The target is a protein from Desulfovibrio that contains a bacteriophage CI repressor N-terminal domain.

Target sequence: MDNQNFDEQMGRIKLITGKRTQVELADLLGVKQSSISDAKRRGSIPANWLIVLMRLNCANPEWILTGNGPLFVSFSPIRPLYKTEDEEADYKAKEKVLRQLPTRMLAEELVRRISIS

Starting binder, a nanobody numbered sequentially along its chain: QVQLQESGGGLVQAGGSLRLSCAASGTISSDYIMGWYRQAPGKEREFVATINSRDITVYADSVKGRFTISRDNAKNTVYLQMNSLKPEDTAVYYCAVYLPLRGRPLRVLSYWGQGTQVTVSS

Predicted structure:
Amino acid sequence: MDNQNFDEQMGRIKLITGKRTQVELADLLGVKQSSISDAKRRGSIPANWLIVLMRLNCANPEWILTGNGPLFVSFSPIRPLYKTEDEEADYKAKEKVLRQLPTRMLAEELVRRISIS
Amino acid sequence: QVQLQESGGGLVQAGGSLRLSCAASGTISSDYIMGWYRQAPGKEREFVATINSRDITVYADSVKGRFTISRDNAKNTVYLQMNSLKPEDTAVYYCAVYLPLRGRPLRVLSYWGQGTQVTVSS
């Protein structure tokens, strides 16, 4: 088991939450300080922490675990990420379709994407 | 509400250095994250480095030890010092600012710069 990976994951959690200490993290996560120490000893981030951080900080679990992808799960970017006319046209076409879909369908698709199944 | 101005890109030989700057204008909350992403042609945009308002930093593995992110709070400016540059570092570098919004559901506003080209020749 490589605790370097755990230390990197914890560093990403501290970055995205602004918390520096075990006490601060335990308070944010709603757990005892000993739970933080236990996770460090095991070298793994408990899955329920990822759920809490996603709900409270919009944190992207994939970024926390791997460093890949966006830092946050976001639904309403003020500025889209596209930088080319082709990317912009593709995004706008998809956005047009999304606006025509029933709200229930969109909610169901989001739940499907969030689940780890 | 927040506009980002990147500068410092250019052409440099391998082994050289560049310093990117990103100046943010507008209202920035005290609870922010700023950082850099990059995108090479034909590739997905990838994370490079971030810093938050408490000076906690995170780097991508590919740049650790070579790149340093820093900030000047008085100028609302973030810097990326890039040393020991390699041809693989060639990309458009984008500055990003993330501002959490309190509410239900919680949301994070993201703002992106227009990008600055970095080209590393061998």

The site combines a helical stretch from Glu8 to Ile16, the nearby loop residues Gly18 and Arg20, and a patch including Leu56, Cys58, Trp63, Leu71 and Phe72. Every structure and outcome here is predicted, with no binding measurements involved. Swapped residues always belong to the binder, and the residues they touch belong to the target.

## Variant 1

Q: In CDR2, Asn52 hydrogen-bonds to Leu15's backbone, while Arg54 bonds to Gly18 and Arg20 and pairs with Glu24. In CDR3, Leu106 lies against Leu56, Asn57 and Cys58, and Ser110 has no steady partner. Do Asn52→Ile, Arg54→Tyr, Leu106→Val and Ser110→Ile weaken binding?

A: Yes, it is predicted to be far weaker, with no reliable placement. Isoleucine cannot make asparagine's side-chain hydrogen bonds, which may contribute.

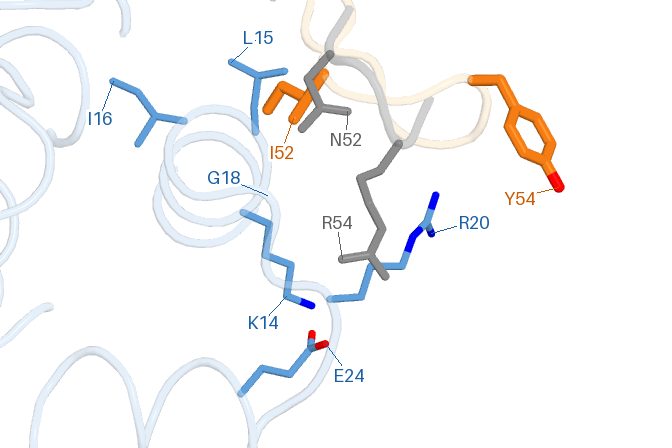
Asn52→Ile and Arg54→Tyr on the earlier pose near Leu15 and Arg20, with old side chains gray, new ones orange and target residues blue. The close-ups each come from a single predicted structure, whose polar contacts are dashed; the text follows the consensus of the predictions, so the two can differ.

## Variant 2

Q: Asn52 bonds to Leu15, Ile56 touches Lys14, Leu15 and Arg20, Tyr98 rests on Leu71 and Phe72, and Arg107 grazes Cys58. True or false: Asn52→Ala, Ile56→Thr, Tyr98→Val and Arg107→Lys would favor binding.

A: False; they are predicted to disfavor it strongly. No dependable pose emerges, perhaps because smaller side chains leave both Leu15 and Phe72 less covered.

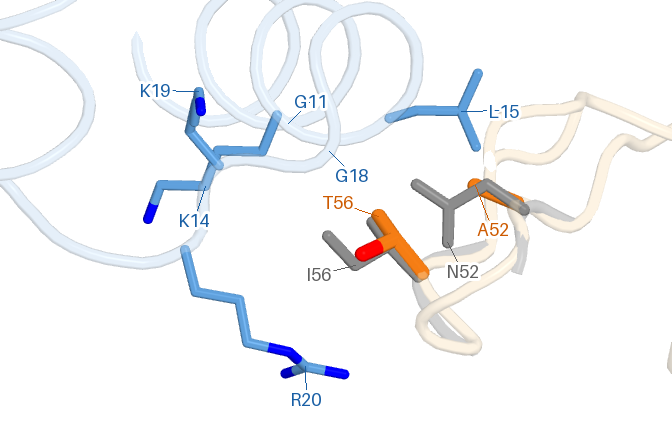
Ile56→Thr and Asn52→Ala on the earlier pose near Lys14 and Leu15.

## Variant 3

Q: Ile51 brushes Leu15, Tyr98 and Val108 flank Phe72, and Ser110 is free. How do Ile51→Tyr, Tyr98→Gln, Val108→Ala and Ser110→Pro compare with the running best?

A: They are expected to underperform badly. The docking is uncertain, and stripping hydrophobic surface from around Phe72 is a plausible cause.

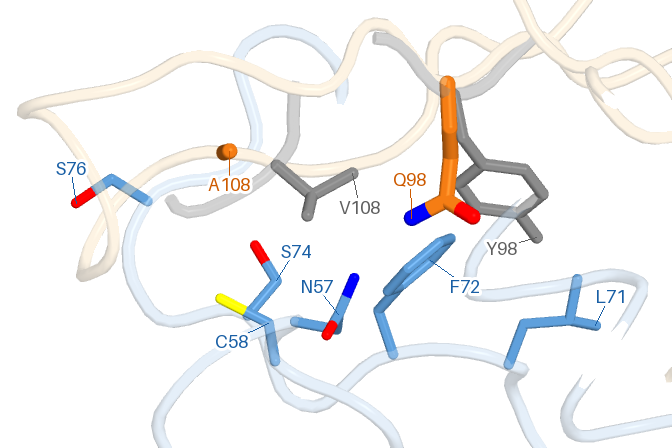
Tyr98→Gln and Val108→Ala on the earlier pose near Cys58 and Phe72.

## Variant 4

Q: Tyr98 contacts Leu71 and Phe72, Arg107 skims Cys58, and Leu109 and Tyr111 lack steady partners. True or false: Tyr98→Lys, Arg107→Asn, Leu109→Ile and Tyr111→Phe weaken the binder.

A: True, its predicted binding falls sharply, and no convincing complex forms. Suspicion falls on Lys98, which brings a charge to a greasy patch.

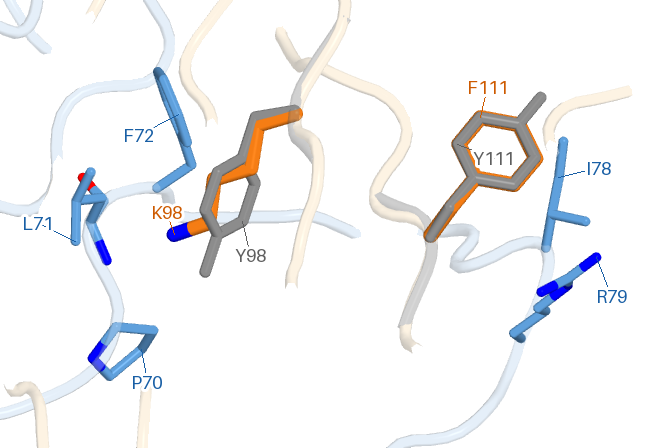
Tyr98→Lys and Tyr111→Phe on the earlier pose near Leu71 and Phe72.

## Variant 5

Q: Ile33 in CDR1 touches Leu15, Ile16 and Phe72, Thr50 spans Leu15 and Leu71, Tyr98 meets Leu71 and Phe72, and Leu109 is free. Do Ile33→Pro, Thr50→Asp, Tyr98→Trp and Leu109→Val strengthen, weaken or preserve binding?

A: They weaken it greatly, by this prediction, leaving the pose unresolved. Aspartate may be costly to bury between leucines, and proline may distort CDR1.

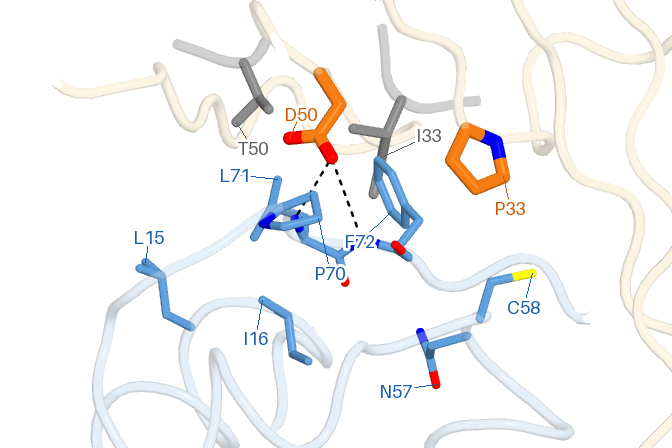
Ile33→Pro and Thr50→Asp near Leu15, Ile16 and Leu71.

## Variant 6

Q: Ile33 covers Leu15 and Ile16 and shares Phe72 with Tyr98. What do Ile33→Thr and Tyr98→Lys mean for target engagement?

A: Much weaker engagement is predicted, without a trustworthy pose. Both swaps add polarity against nonpolar residues, which probably undermines the packing.

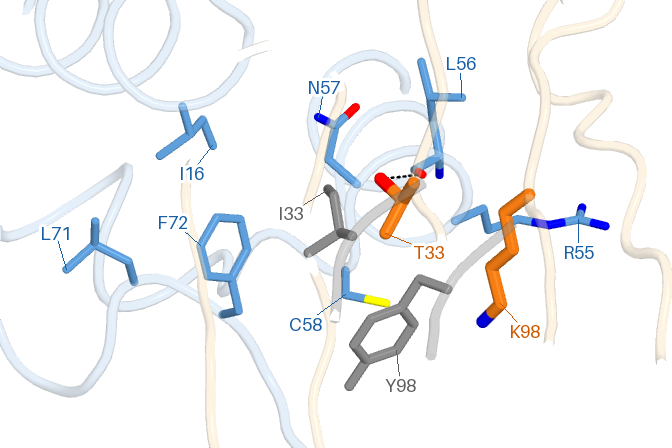
Ile33→Thr and Tyr98→Lys near Ile16 and Phe72.

## Variant 7

Q: Thr50 and Val58 share Leu15, with Val58 also reaching Arg12 and Trp63. Arg54 bonds to the Gly18 loop, and Tyr98 touches Leu71 and Phe72. Do Thr50→His, Arg54→Ala, Val58→Thr and Tyr98→Lys make a weaker binder?

A: Yes, weaker in the prediction, and its position is uncertain. More polar side chains again face hydrophobic ones, a likely mismatch.

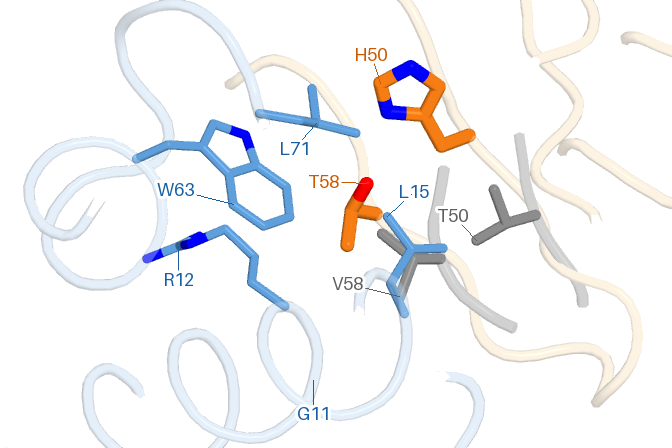
Val58→Thr and Thr50→His near Leu15 and Trp63.

## Variant 8

Q: Ile56 lies against Lys14, Leu15 and Arg20, and Leu106 against Leu56, Asn57 and Cys58. True or false: Ile56→Arg and Leu106→Pro would favor binding.

A: True, as modelled, and both are carried forward. Arg56 lies along Lys14 and Leu15 despite sharing the lysine's charge, while Pro106 touches only Leu56. These reduced contacts do not explain the gain. Proline may stiffen CDR3, and arginine's long stem may cover Leu15 while its tip stays in water.

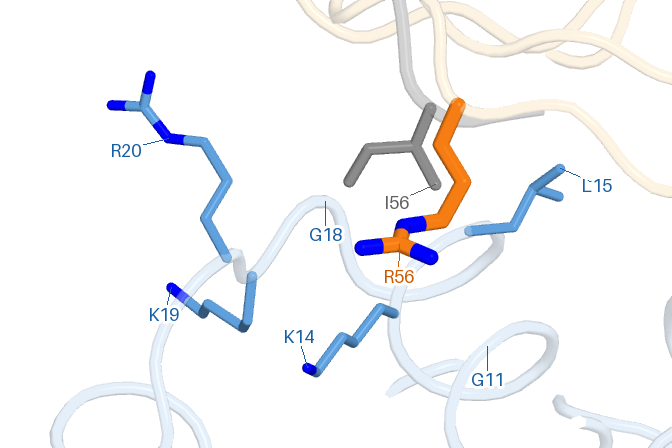
Ile56→Arg near Lys14, Leu15 and Arg20.

## Variant 9

Q: Thr50 touches Leu15 and Leu71, Tyr98 and Val108 flank Phe72, and Pro106 meets Leu56. How do Thr50→Trp, Tyr98→Leu, Pro106→Phe and Val108→Ile compare with the running best?

A: They are predicted to fall far short. The binder docks differently: Phe106 moves to Glu8, Gly11, Arg12 and Leu15, Leu98 lands on Leu15, and Trp50 and Ile108 make only glancing contact. The new bulk may not fit the earlier arrangement.

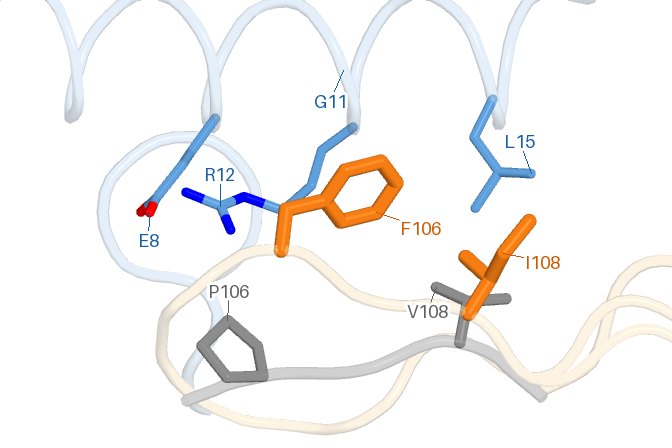
Pro106→Phe and Val108→Ile near Arg12 and Leu15, with the old binder laid onto the new pose.

## Variant 10

Q: Arg56 touches Lys14 and Leu15, Pro106 touches Leu56, and Asp31 and Pro100 have no steady partners. True or false: Asp31→Asn, Arg56→Ile, Pro100→Arg and Pro106→Val weaken the binder.

A: True, it is computed to be weaker. Yet Ile56 keeps both neighbors, Arg100 hydrogen-bonds to Ile16, Thr17 and Asn57, and Val106 forms a backbone bond with Leu56. The contacts leave the loss unexplained, though removing two prolines could loosen CDR3.

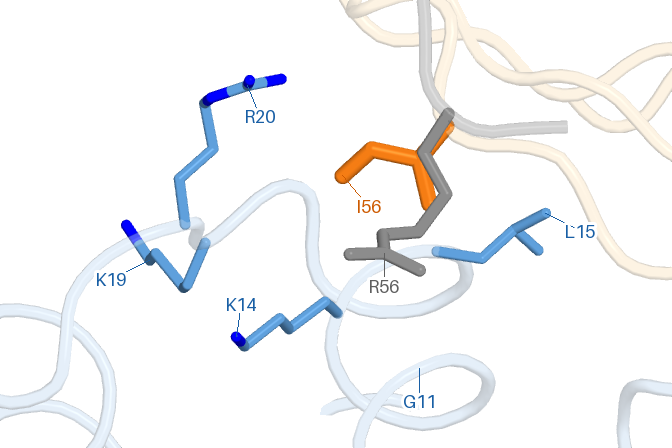
Arg56→Ile near Lys14 and Leu15.

## Variant 11

Q: Arg54 now rests against the like-charged Arg20, Val108 sits on Cys58 and Phe72, and Asp31 and Met34 make no lasting contact. Do Asp31→Asn, Met34→Ala, Arg54→Asn and Val108→Ile strengthen, weaken or preserve binding?

A: They strengthen it, by this prediction, and all four join the running best. Asn54 hydrogen-bonds to Arg20 and Gly18's backbone, Ile108 keeps both partners, and the binder's Thr50 gains Trp63. Relief of charge repulsion and fuller packing are plausible reasons, though no swap is isolated.

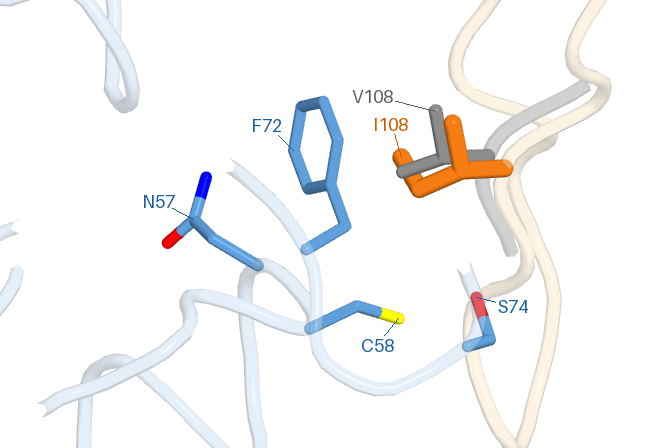
Val108→Ile near Cys58 and Phe72.

## Variant 12

Q: Arg56 contacts Lys14 and Leu15, Pro106 contacts Leu56, and Asn31 and Ser110 are free. What do Asn31→Asp, Arg56→Ile, Pro106→Leu and Ser110→Ala mean for engagement?

A: Far weaker engagement is expected. The pose shifts, putting Ile56 on Leu15 and Arg20, Leu106 on Asn57 and Cys58, and Ala110 on Phe75. The binder's Asn54 loses its hold on Arg20, which may account for part of the drop.

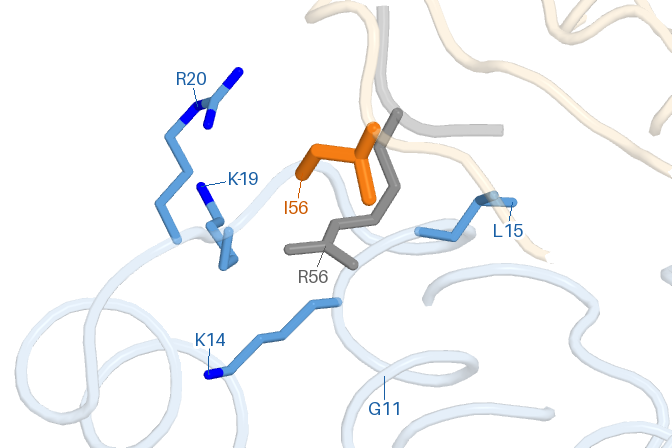
Arg56→Ile near Leu15 and Arg20.

## Variant 13

Q: Thr50 and Val58 share Leu15 and Trp63, Asn54 bonds to Gly18 and Arg20, and Tyr98 touches Phe72. Do Thr50→Val, Asn54→Glu, Val58→Lys and Tyr98→Lys weaken binding?

A: Yes, severely in the model, which finds no settled pose. Glutamate could pair with Arg20, but both lysines would face hydrophobic surface, with Lys58 also near the target's positive Arg12.

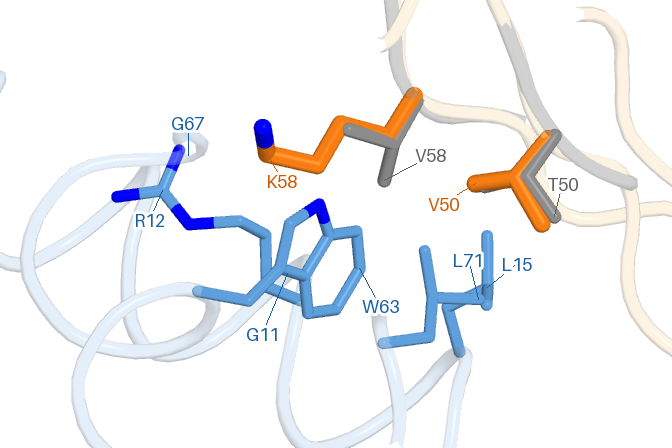
Val58→Lys and Thr50→Val on the earlier pose near Arg12, Leu15 and Trp63.

## Variant 14

Q: Asn52 bonds to Leu15's backbone, Thr57 grazes Leu15, Arg107 grazes Cys58, and Ile108 covers Cys58 and Phe72. True or false: Asn52→Thr, Thr57→Leu, Arg107→Tyr and Ile108→Met would favor binding.

A: False; they are predicted to disfavor it heavily. In a different pose, Met108 keeps its partners and joins Tyr107 at Phe75, while Thr52 and Leu57 lose touch. The new CDR3 contacts apparently cannot replace the CDR2 anchor.

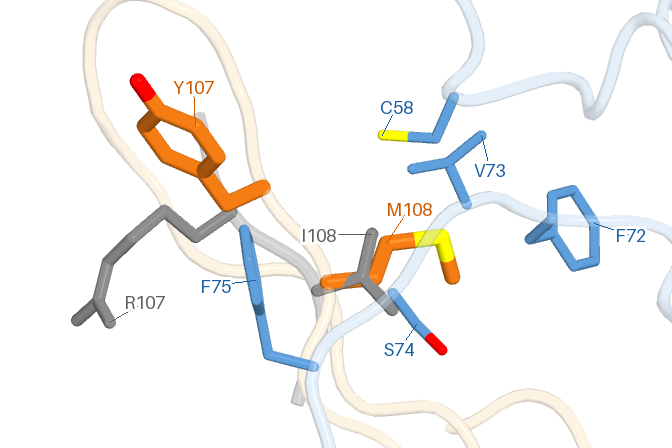
Ile108→Met and Arg107→Tyr near Phe72 and Phe75, with the old binder laid onto the new pose.

## Variant 15

Q: Thr57 brushes Leu15, Tyr98 and Ile108 flank Phe72, and Pro106 meets Leu56. How do Thr57→Ile, Tyr98→Ala, Pro106→Asn and Ile108→Val compare with the running best?

A: They are expected to underperform by a wide margin. No credible docking appears, possibly because too little side chain remains around Phe72.

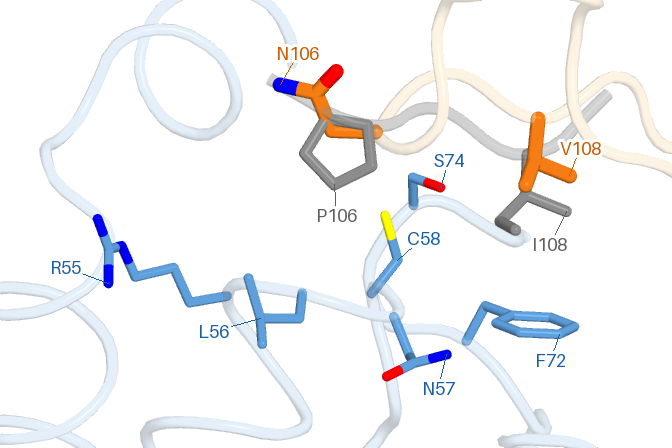
Ile108→Val and Pro106→Asn on the earlier pose near Leu56 and Phe72.

## Variant 16

Q: Arg56 touches Lys14 and Leu15, Tyr98 and Ile108 touch Phe72, Ile108 also reaches Cys58, and Ser110 is free. True or false: Arg56→His, Tyr98→Phe, Ile108→Tyr and Ser110→Pro weaken the binder.

A: True, predicted binding weakens. His56 adds Gly11 and both new aromatics meet Phe72, but Tyr108 misses Cys58. The pose shifts, the binder's Pro105 takes over Leu56, and its Ile33 leaves Leu15 and Ile16. Tyr108 may be too bulky to let the binder sit as before.

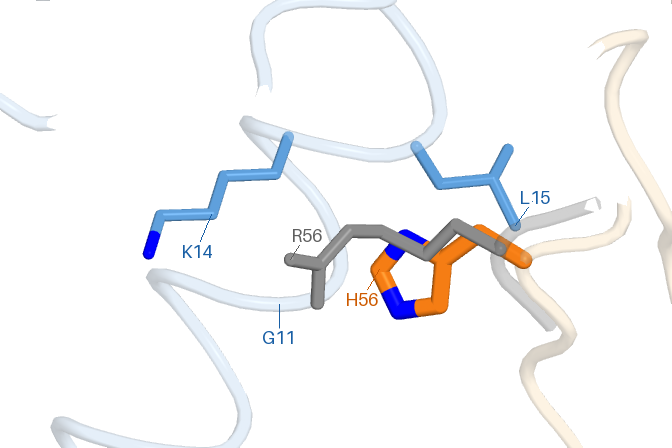
Arg56→His near Gly11, Lys14 and Leu15.

## Variant 17

Q: Asn52 bonds to Leu15's backbone, and Ile108 rests on Cys58 and Phe72. Do Asn52→Arg and Ile108→Leu strengthen, weaken or preserve binding?

A: They weaken it greatly, by this prediction, and the placement becomes unreliable. Arginine is probably too long for asparagine's close hydrogen bond, though leucine's different branching could also matter.

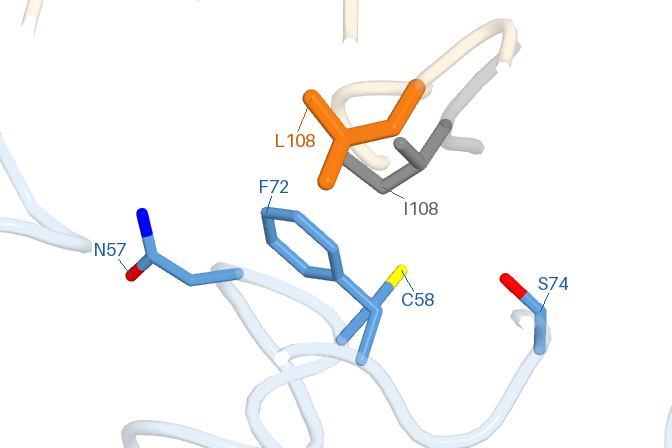
Ile108→Leu on the earlier pose near Cys58 and Phe72.

## Variant 18

Q: Arg56 lies along Lys14 and Leu15, and Tyr98 against Phe72. What do Arg56→Ile and Tyr98→Leu mean for engagement?

A: Much weaker engagement is predicted. Both positions keep their partners, Ile56 adds Arg20, and the binder's Asn54 gains a backbone bond there. However, the pose shifts, pulling its Phe47 and Thr50 off Trp63 and Thr50 off Leu71. The swaps may therefore cost packing some distance away.

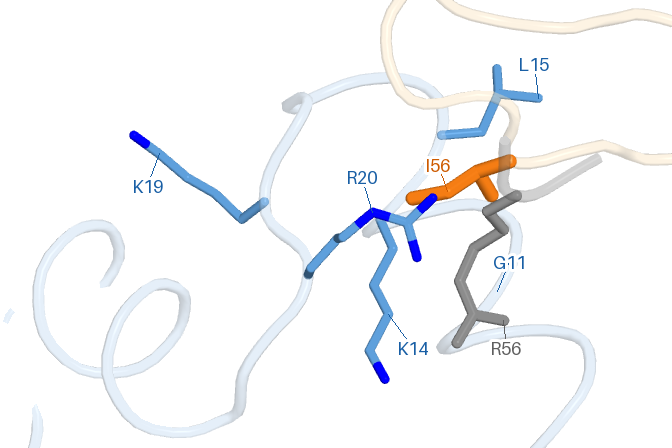
Arg56→Ile near Lys14, Leu15 and Arg20.

## Variant 19

Q: Ile33 touches Leu15 and Ile16, Thr50 touches Leu15, Trp63 and Leu71, Ile108 covers Cys58 and Phe72, and Ser110 is free. Do Ile33→Leu, Thr50→Asn, Ile108→Trp and Ser110→Thr weaken binding?

A: Yes, predicted binding is far weaker, with no clear pose. Tryptophan may crowd Phe72, and asparagine seems poorly suited to Thr50's nonpolar surroundings.

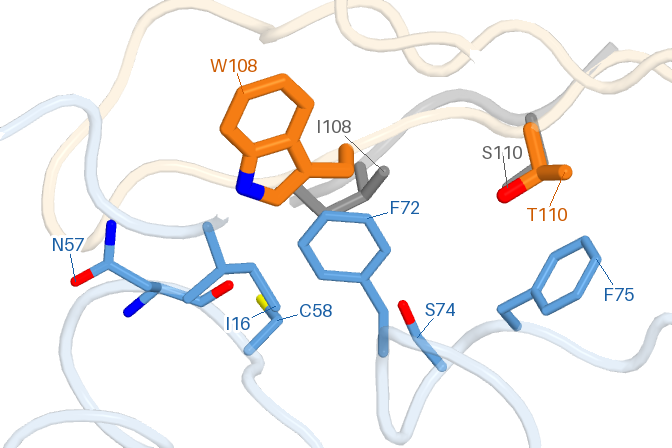
Ile108→Trp and Ser110→Thr on the earlier pose near Cys58 and Phe72.

## What the target wants

The overall best is variant 11, which carries Asp31→Asn, Met34→Ala, Arg54→Asn, Ile56→Arg, Leu106→Pro and Val108→Ile. It is predicted to bind far better than the start, with a moderately confident interface.

Final sequence: QVQLQESGGGLVQAGGSLRLSCAASGTISSNYIAGWYRQAPGKEREFVATINSNDRTVYADSVKGRFTISRDNAKNTVYLQMNSLKPEDTAVYYCAVYLPLRGRPPRILSYWGQGTQVTVSS

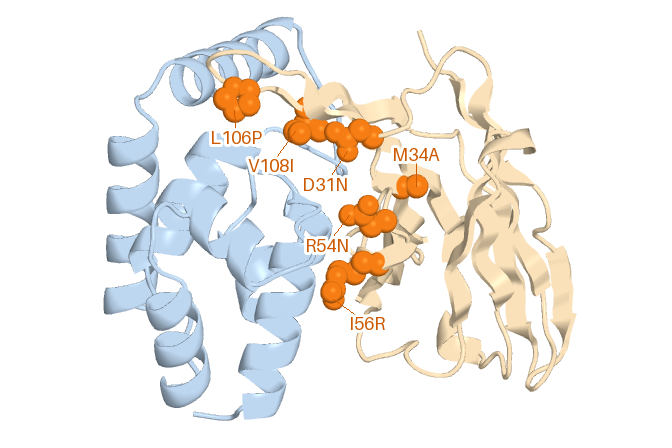
The whole final complex, with the target pale blue, the binder pale orange and side chains that differ from the start as orange spheres.

The predictions favor surrounding the target's Leu15 with compact side chains from the binder's Ile33, Thr50 and Val58, while Asn52 bonds to its backbone. Framework Phe47 joins Thr50 on Trp63 and Leu71, and framework Lys64 pairs with Glu8. At the edge, they favor a neutral hydrogen-bonding residue at binder position 54, facing Gly18 and Arg20, and arginine at 56. In CDR3, they favor Tyr98 and a medium branched side chain at 108 against Phe72, with Pro106 on Leu56.

They disfavor charge in the hydrophobic center, large rings at binder positions 50 and 108, and replacing Asn52 or Tyr98. Extra contacts are no guarantee of improvement, especially when the pose moves. Because every variant combines swaps, each of these preferences remains an inference.